Side-chain replacements in a minibinder against a DddA-like deaminase toxin

The target was the DddA-like double-stranded DNA deaminase toxin of Amycolatopsis halotolerans.

Target sequence: MTGYAVVDGMPFGRITATQNDTWTDTAKERLNEVGAPPGLANHVEVKTAMMAIQTGATDAEVTINHAPCGSEAGETGGCHAHLETILPPGCRLTVLGTDSQGRPYKRTYEGKQR

Starting binder sequence: SFKFNANMSKEEAKEFGKEMVKILEKLAKENEEARELLEELREALKKEGSKKYQVNVKVAIFKGMKLIKKLEEEAKS

Folding the sequences together gives this model.
């Protein structure tokens, strides 16, 4: 999965679901802090959330070329189930994409804090 | 001006960080947020061997770019 991130209106660049990149370790730390599954650290949405958290931003966007993780049929506890726990209050992540029918997809996750 | 990229290499981040230090040093004379960011960036650059070096440098650079954009927009008003 590949995404393109914008944080507080500023381009952050291309993100891939690659292990052990700049953002993976900090994502693992956050997942442990909030009690979320550590396997999510590879997800583009989680890496984008970490970019927002680490920079003190309030609004992040990630554009992906697929349906968002966990948002389709067969709702398992993917990123969709955990993003609002990962994000702190006052921080929003909007996932933009294309569903399996080629239509625009948009979903905003609002941080809840633990 | 430099373009921020989350995928920039360690070497690119170091060079960008050094240029950002120069910019923040000038801004810090009259801007407290710039002074705080300058200290954050300098501390990150000192720890080149640490595991979090690239994250800390890239984060500080991005914060600096955001401050610069904010100040430029304020100057246009």
């Amino acid at each position: 999965m590949t995404g393109y991130a914008v944080v507080d209106g500023m381009p952050f660049g291309r993100i891939t679901a690659t292990q052990n990149d700049t953002w993976t370790d900090t994502a693992k730390e956050r997942l442990n802090e909030v009690g979320a599954p550590p396997g999510l650290a590879n997800h583009v949405e989680v890496k984008t959330a970490m970019m927002a958290i680490q920079t003190g931003a309030t609004d992040a966007e990630v554009t992906i070329n697929h349906a968002p993780c966990g948002s389709e049929a067969g709702e398992t506890g993917g990123c969709h189930a955990h993003l609002e726990t990962i994000l702190p209050p006052g921080c929003r992540l909007t996932v933009l994409g294309t569903d399996s029918q080629g239509r625009p997809y948009k979903r905003t996750y609002e941080g809840k804090q633990r | 001006s430099f373009k921020f990229n989350a995928n920039m290499s360690k070497e690119e981040a170091k060079e960008f960080g050094k240029e950002m230090v120069k910019i923040l040093e000038k801004l810090a004379k009259e801007n407290e947020e710039a002074r705080e960011l300058l200290e954050e960036l300098r501390e990150a650059l000192k720890k080149e061997g640490s595991k979090k070096y690239q994250v800390n440098v890239k984060v500080a650079i991005f914060k600096g770019m955001k401050l610069i954009k904010k100040l430029e927009e304020e100057a246009k008003s």

All structures and binding outcomes described here were computed, and none was measured.

Trial 1. The binder with A6->I was predicted to be a weaker hit than the starting design, which remained the incumbent. Binder A6 lay in a loop, hydrogen-bonded backbone to backbone with target F12 and nestled against target F12, W23 and M51. Isoleucine kept all of these interactions, so the contacts did not explain the decline. One possibility is that a larger, beta-branched side chain fitted poorly where the two backbones came so close.

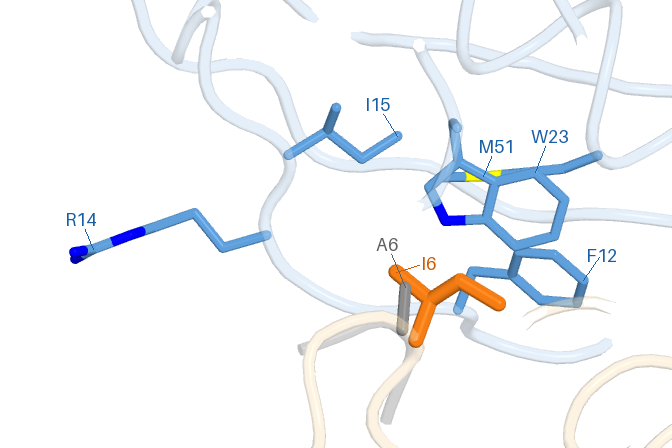
Binder A6->I beside target F12, W23 and M51, with the old side chain in gray, the new one in orange and target residues in blue. Dashes in these pictures mark polar contacts in a single prediction; only those that persist from model to model count as bonds in the text.

Trial 2. Swapping in N5->S and K66->R gave a stronger predicted binder, which became the incumbent. In the loop, N5 had only grazed target F12, and serine lightly touched target G13 and R14 as well. In helix 3, arginine preserved the lysine's salt bridge to target D8, rested against target M10 and hydrogen-bonded to the backbone of target T55. A guanidinium group can engage a carboxylate and a carbonyl at once, which may have helped, but this trial did not separate the two replacements.

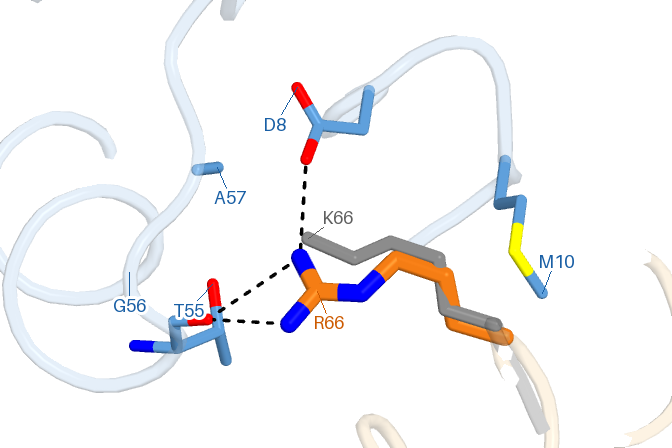
Binder K66->R with target D8, M10 and T55.

Trial 3. In the model, A6->V appeared to compromise binding, and alanine was retained. Valine kept the backbone pairing with target F12 and the same hydrophobic neighbours, but lacked a backbone hydrogen bond to target W23 that A6 made in the incumbent. Elsewhere, binder Q54 lost its hydrogen bond to target T22, and binder K58 its contact with target W23. As with isoleucine, added bulk may have disturbed the seating of the loop.

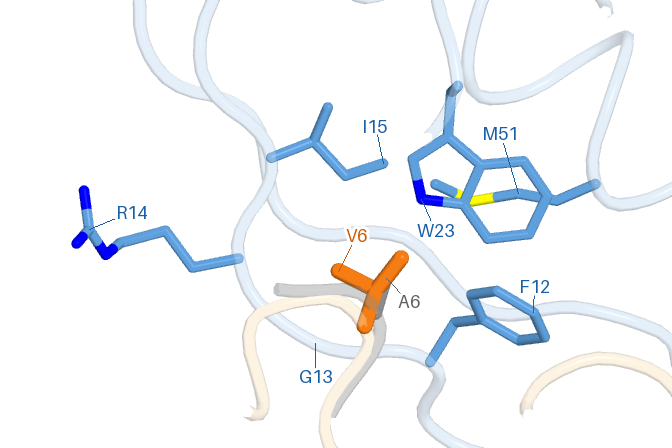
Binder A6->V with target F12, W23 and M51.

Trial 4. The binder with V55->L was a stronger predicted hit than the incumbent and took its place. From helix 3, valine had touched target T22 and W23. Leucine, longer by one carbon, also reached target T26 and Q54. The hydrogen bond from binder Q54 to target T22 and the contact of binder K58 with target W23 disappeared, but broader nonpolar coverage of the target's helices presumably outweighed those losses.

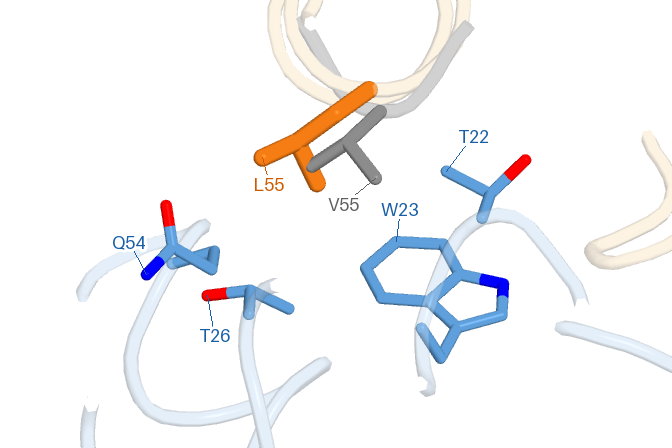
Binder V55->L with target T22, W23, T26 and Q54.

Trial 5. Swapping in F4->I left the binder weaker in the prediction, and the replacement was dropped. Binder F4, a loop residue, had lain against target F12, whereas isoleucine only brushed target P11 and F12. Hydrophobic character alone was apparently insufficient here, and the reach and flat face of the phenyl ring probably made it a better partner for the target's ring.

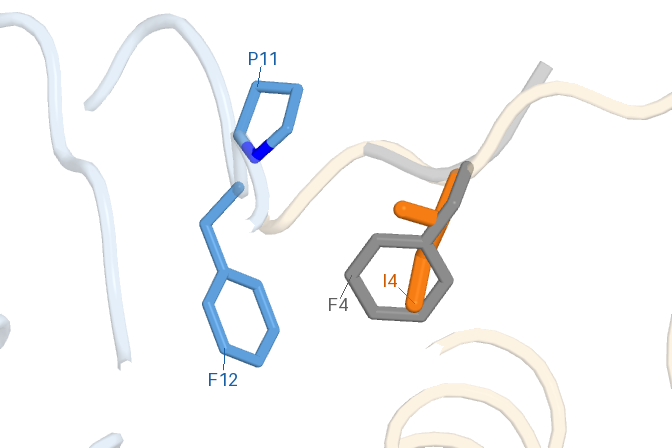
Binder F4->I with target P11 and F12.

Trial 6. As computed, K58->R appeared to impair binding, so the incumbent stood. The lysine, in helix 3, had donated a hydrogen bond to target T22. Arginine lay against that threonine without the bond, and binder A6 no longer packed against target W23. Since the charge was unchanged, the size or geometry of the guanidinium group was the likelier cause.

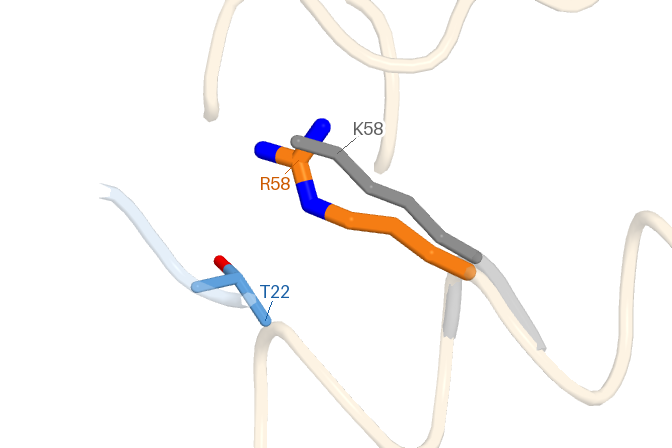
Binder K58->R with target T22.

Trial 7. The binder with S5->Y and V59->Y was predicted to be a far weaker hit than the incumbent, and neither replacement was kept. Tyrosine at loop position 5 made fuller contact with target F12 than serine had. In helix 3, V59 had fitted against target W23, Q54 and T55, and tyrosine lost the tryptophan contact. Binder A6 also parted from target M51, binder L55 from target Q54, and binder K58 lost its hydrogen bond to target T22. Such scattered losses suggested that a large ring had shifted the interface, although neither tyrosine could be blamed individually.

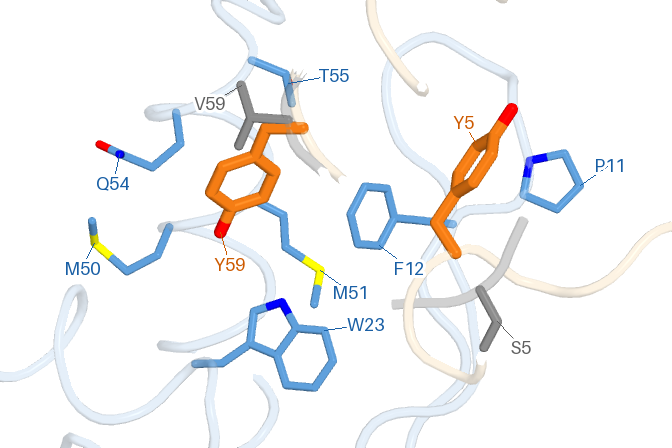
Binder V59->Y and S5->Y with target F12, W23, M51, Q54 and T55.

Trial 8. Introducing L55->M and R66->K produced a weaker predicted binder, and the incumbent was unchanged. Methionine reached the same target residues as leucine, namely T22, W23, T26 and Q54. Lysine kept the salt bridge to target D8 and the contact with target M10, but made no hydrogen bond to the backbone of target T55. A new contact between binder K51 and target D25 did not compensate. The missing bond was the most visible loss, though either replacement could have contributed.

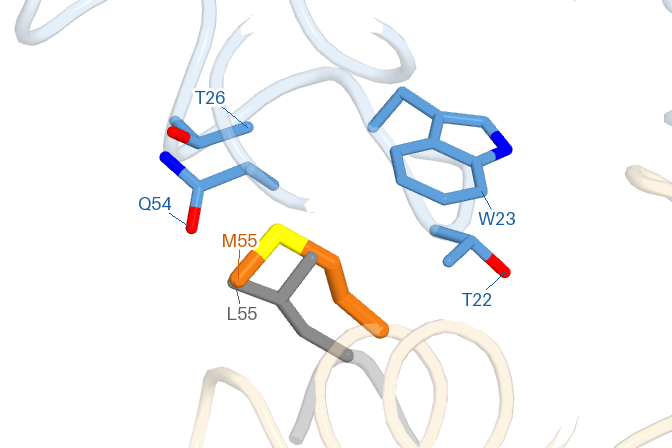
Binder L55->M with target T22, W23, T26 and Q54.

Trial 9. In the model, F16->M together with R66->K appeared to weaken binding, and both were set aside. Position 16, in helix 1, had no lasting contact with the target as either residue. Lysine at position 66 again held on to target D8 and M10 while giving up the bond to target T55. The recurrence pointed toward a role for arginine, although an effect of M16 on the binder's own fold could not be excluded.

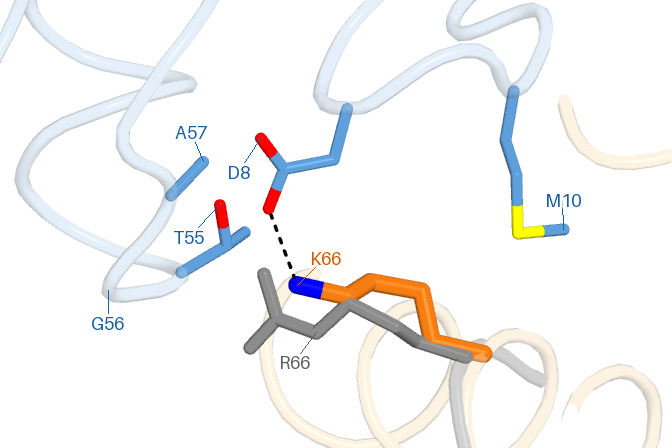
Binder R66->K with target D8, M10 and T55.

Trial 10. The binder with Q54->L and K58->Q was predicted to be comparable to the incumbent, which stayed. Position 54, in helix 3, only skimmed target T22 before and after. Glutamine at position 58 exchanged the lysine's hydrogen bond for glancing contact with target T22 and W23. In the loop, binder N7 gained packing and a hydrogen bond with target D21, while binder A6 lost its packing against target W23 and M51. These gains and losses may have cancelled.

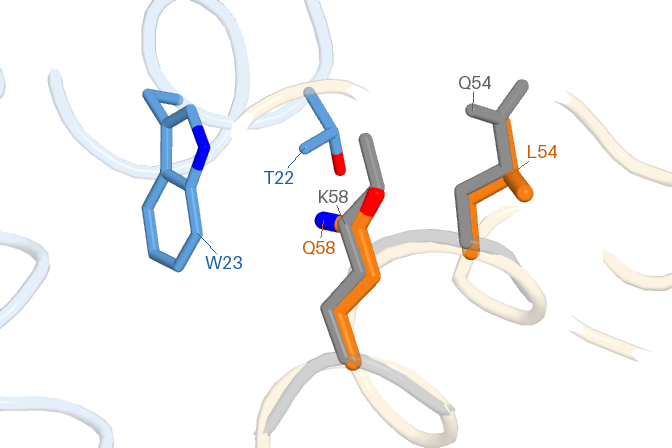
Binder K58->Q and Q54->L with target T22 and W23.

Trial 11. Swapping in M65->L left predicted binding about as good as before, and methionine was retained. Binder M65, in helix 3, had leaned on target M10, which the shorter leucine scarcely reached. Binder L55 also lost contact with target Q54. Neither interaction therefore seemed to bear much of the load.

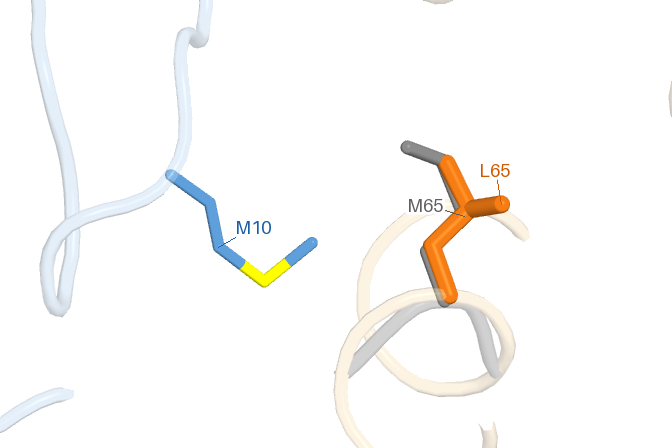
Binder M65->L with target M10.

Trial 12. As modelled, A6->H appeared to compromise binding and was not adopted. Histidine preserved the backbone pairing with target F12, the hydrophobic contacts and a hydrogen bond to target W23. It even added contact with target G13 and a hydrogen bond to the backbone of target R14, so the contacts did not account for the result. Isoleucine, valine and histidine had now all fared worse than alanine, which suggested a site that accepted larger side chains only with strain.

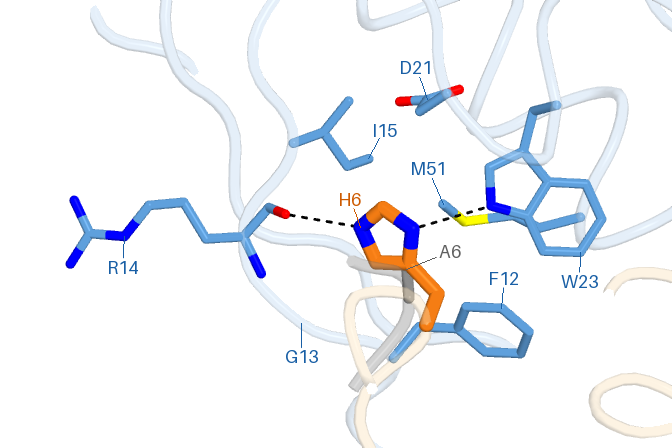
Binder A6->H with target F12, G13, R14, W23 and M51.

Trial 13. The binder with E39->P was a comparable hit in the prediction and did not displace the incumbent. Position 39 lay in helix 2, and neither residue engaged the target in a sustained way. Proline lacks a backbone amide hydrogen and usually destabilizes a helix, but any such cost was not evident in the computed binding.

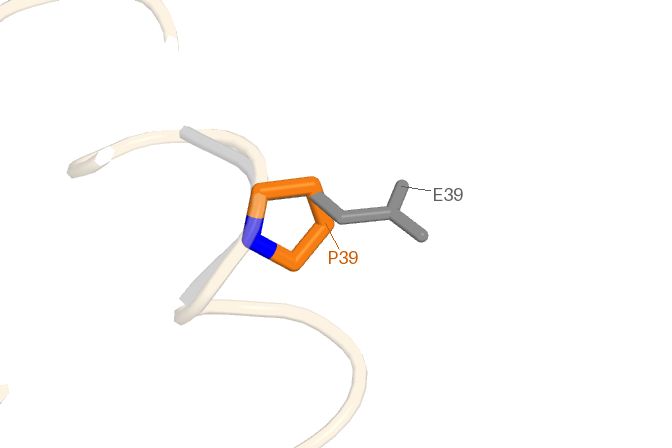
Binder E39->P, with no target residue near enough to be drawn.

Trial 14. Introducing L55->M alone gave an about equally good predicted binder, and leucine stayed. Methionine, similarly nonpolar and of similar volume, covered target T22, W23, T26 and Q54 as leucine had. Binder R66 gained packing against target T55, while binder A6 lost its packing against target W23. Because methionine was tolerated by itself, the decline in trial 8 was most plausibly due to R66->K.

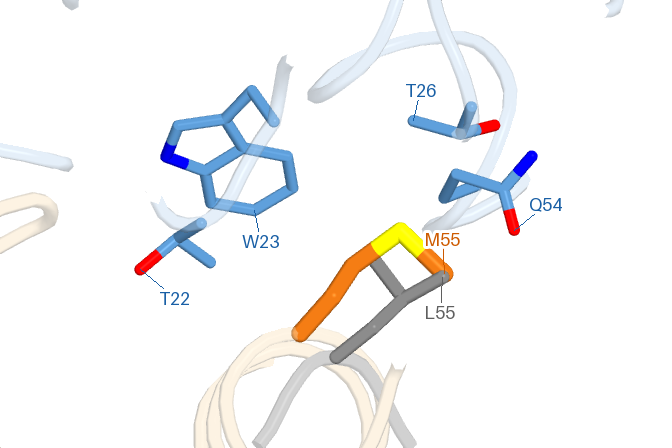
Binder L55->M beside target T22, W23, T26 and Q54.

Trial 15. In the model, K76->Q appeared to be neutral, and it was not carried forward. This position, near the end of helix 3, formed no persistent contact with the target before or after. Removing its positive charge thus had no direct interaction to disturb.

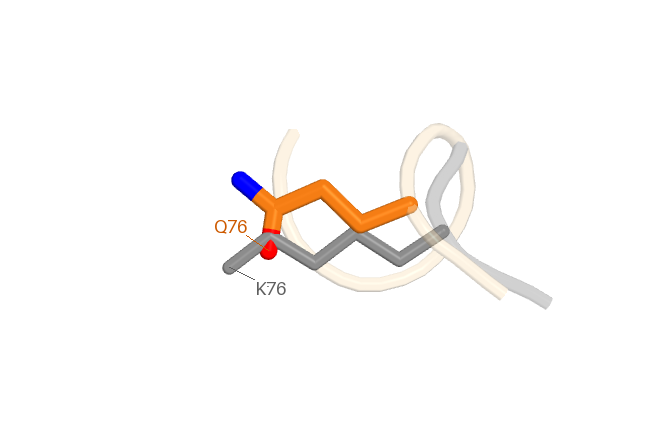
Binder K76->Q, with no target residue close enough to show.

Trial 16. The binder with K58->I was predicted to be a stronger hit and became the incumbent. Isoleucine gave up the lysine's hydrogen bond to target T22 and only grazed target T22 and W23, so its own contacts did not explain the gain. Around it, binder Q54 formed a hydrogen bond to target T22 and binder N7 settled against target D21, while binder L55 lost contact with target Q54. Arginine had fared worse here, and glutamine, in a pair of replacements, about the same. A compact, uncharged side chain may have let neighbouring residues fit better.

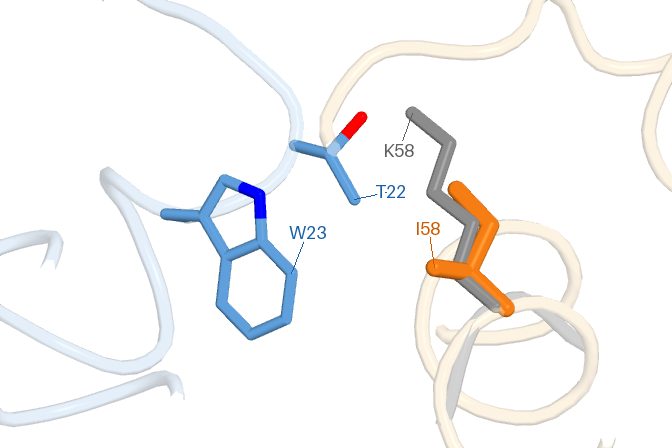
Binder K58->I with target T22 and W23.

Trial 17. Swapping in K46->A left predicted binding essentially unchanged, and the incumbent was kept. Neither lysine nor alanine at this helix 2 position stayed in touch with the target. Binder N7 traded its contact with target D21 for a hydrogen bond to the backbone of target R14, which suggested that it had alternative arrangements of similar worth.

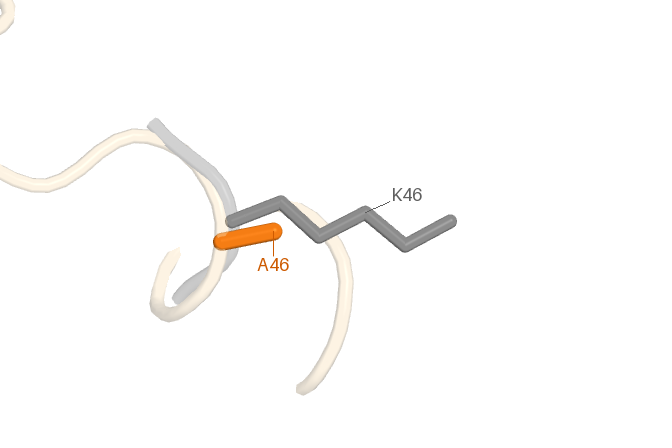
Binder K46->A, with no target residue within drawing distance.

The best design overall carried N5->S, V55->L, K58->I and K66->R. It was predicted to bind far better than the starting design, and its interface was modelled with confidence.

Final binder sequence: SFKFSANMSKEEAKEFGKEMVKILEKLAKENEEARELLEELREALKKEGSKKYQLNVIVAIFKGMRLIKKLEEEAKS

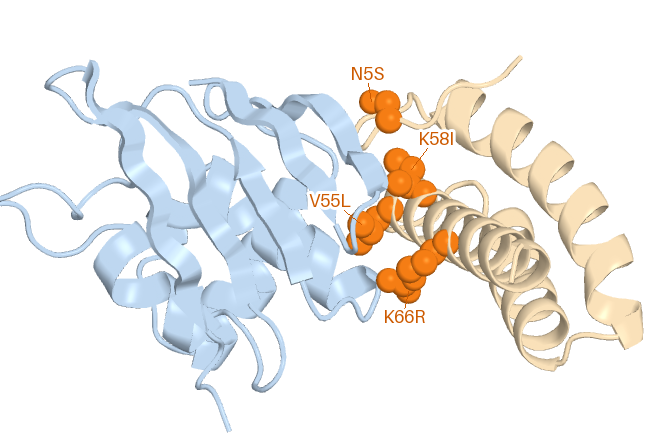
The whole final complex, with the target in pale blue, the binder in pale orange and the side chains that differ from the start as orange spheres.

Against this target, the predictions favored an interface carried by the binder's N-terminal loop and helix 3. The loop did best with aromatic F4 against target F12 and with small A6, which paired with the backbone of that same residue beside target W23 and M51. Helix 3 was best served by leucine or methionine at position 55, long enough to reach target T26, and by isoleucine at position 58. At position 66, the evidence from paired replacements favored arginine, which linked target D8 to the backbone of target T55.

Binder V59 against target W23, Q54 and T55, and binder F62 against target V7, M10, F12 and T55, supplied further hydrophobic contact, while binder K52 formed a salt bridge with target E29. Binder F62 and K52 were never varied, so their value was inferred from the structure alone. The replacements at binder positions 39, 46, 65 and 76 made little difference. The predictions argued against enlarging A6, exchanging the ring of F4 for a branched side chain, placing arginine at position 58, returning to lysine at position 66, or introducing tyrosines at positions 5 and 59 together.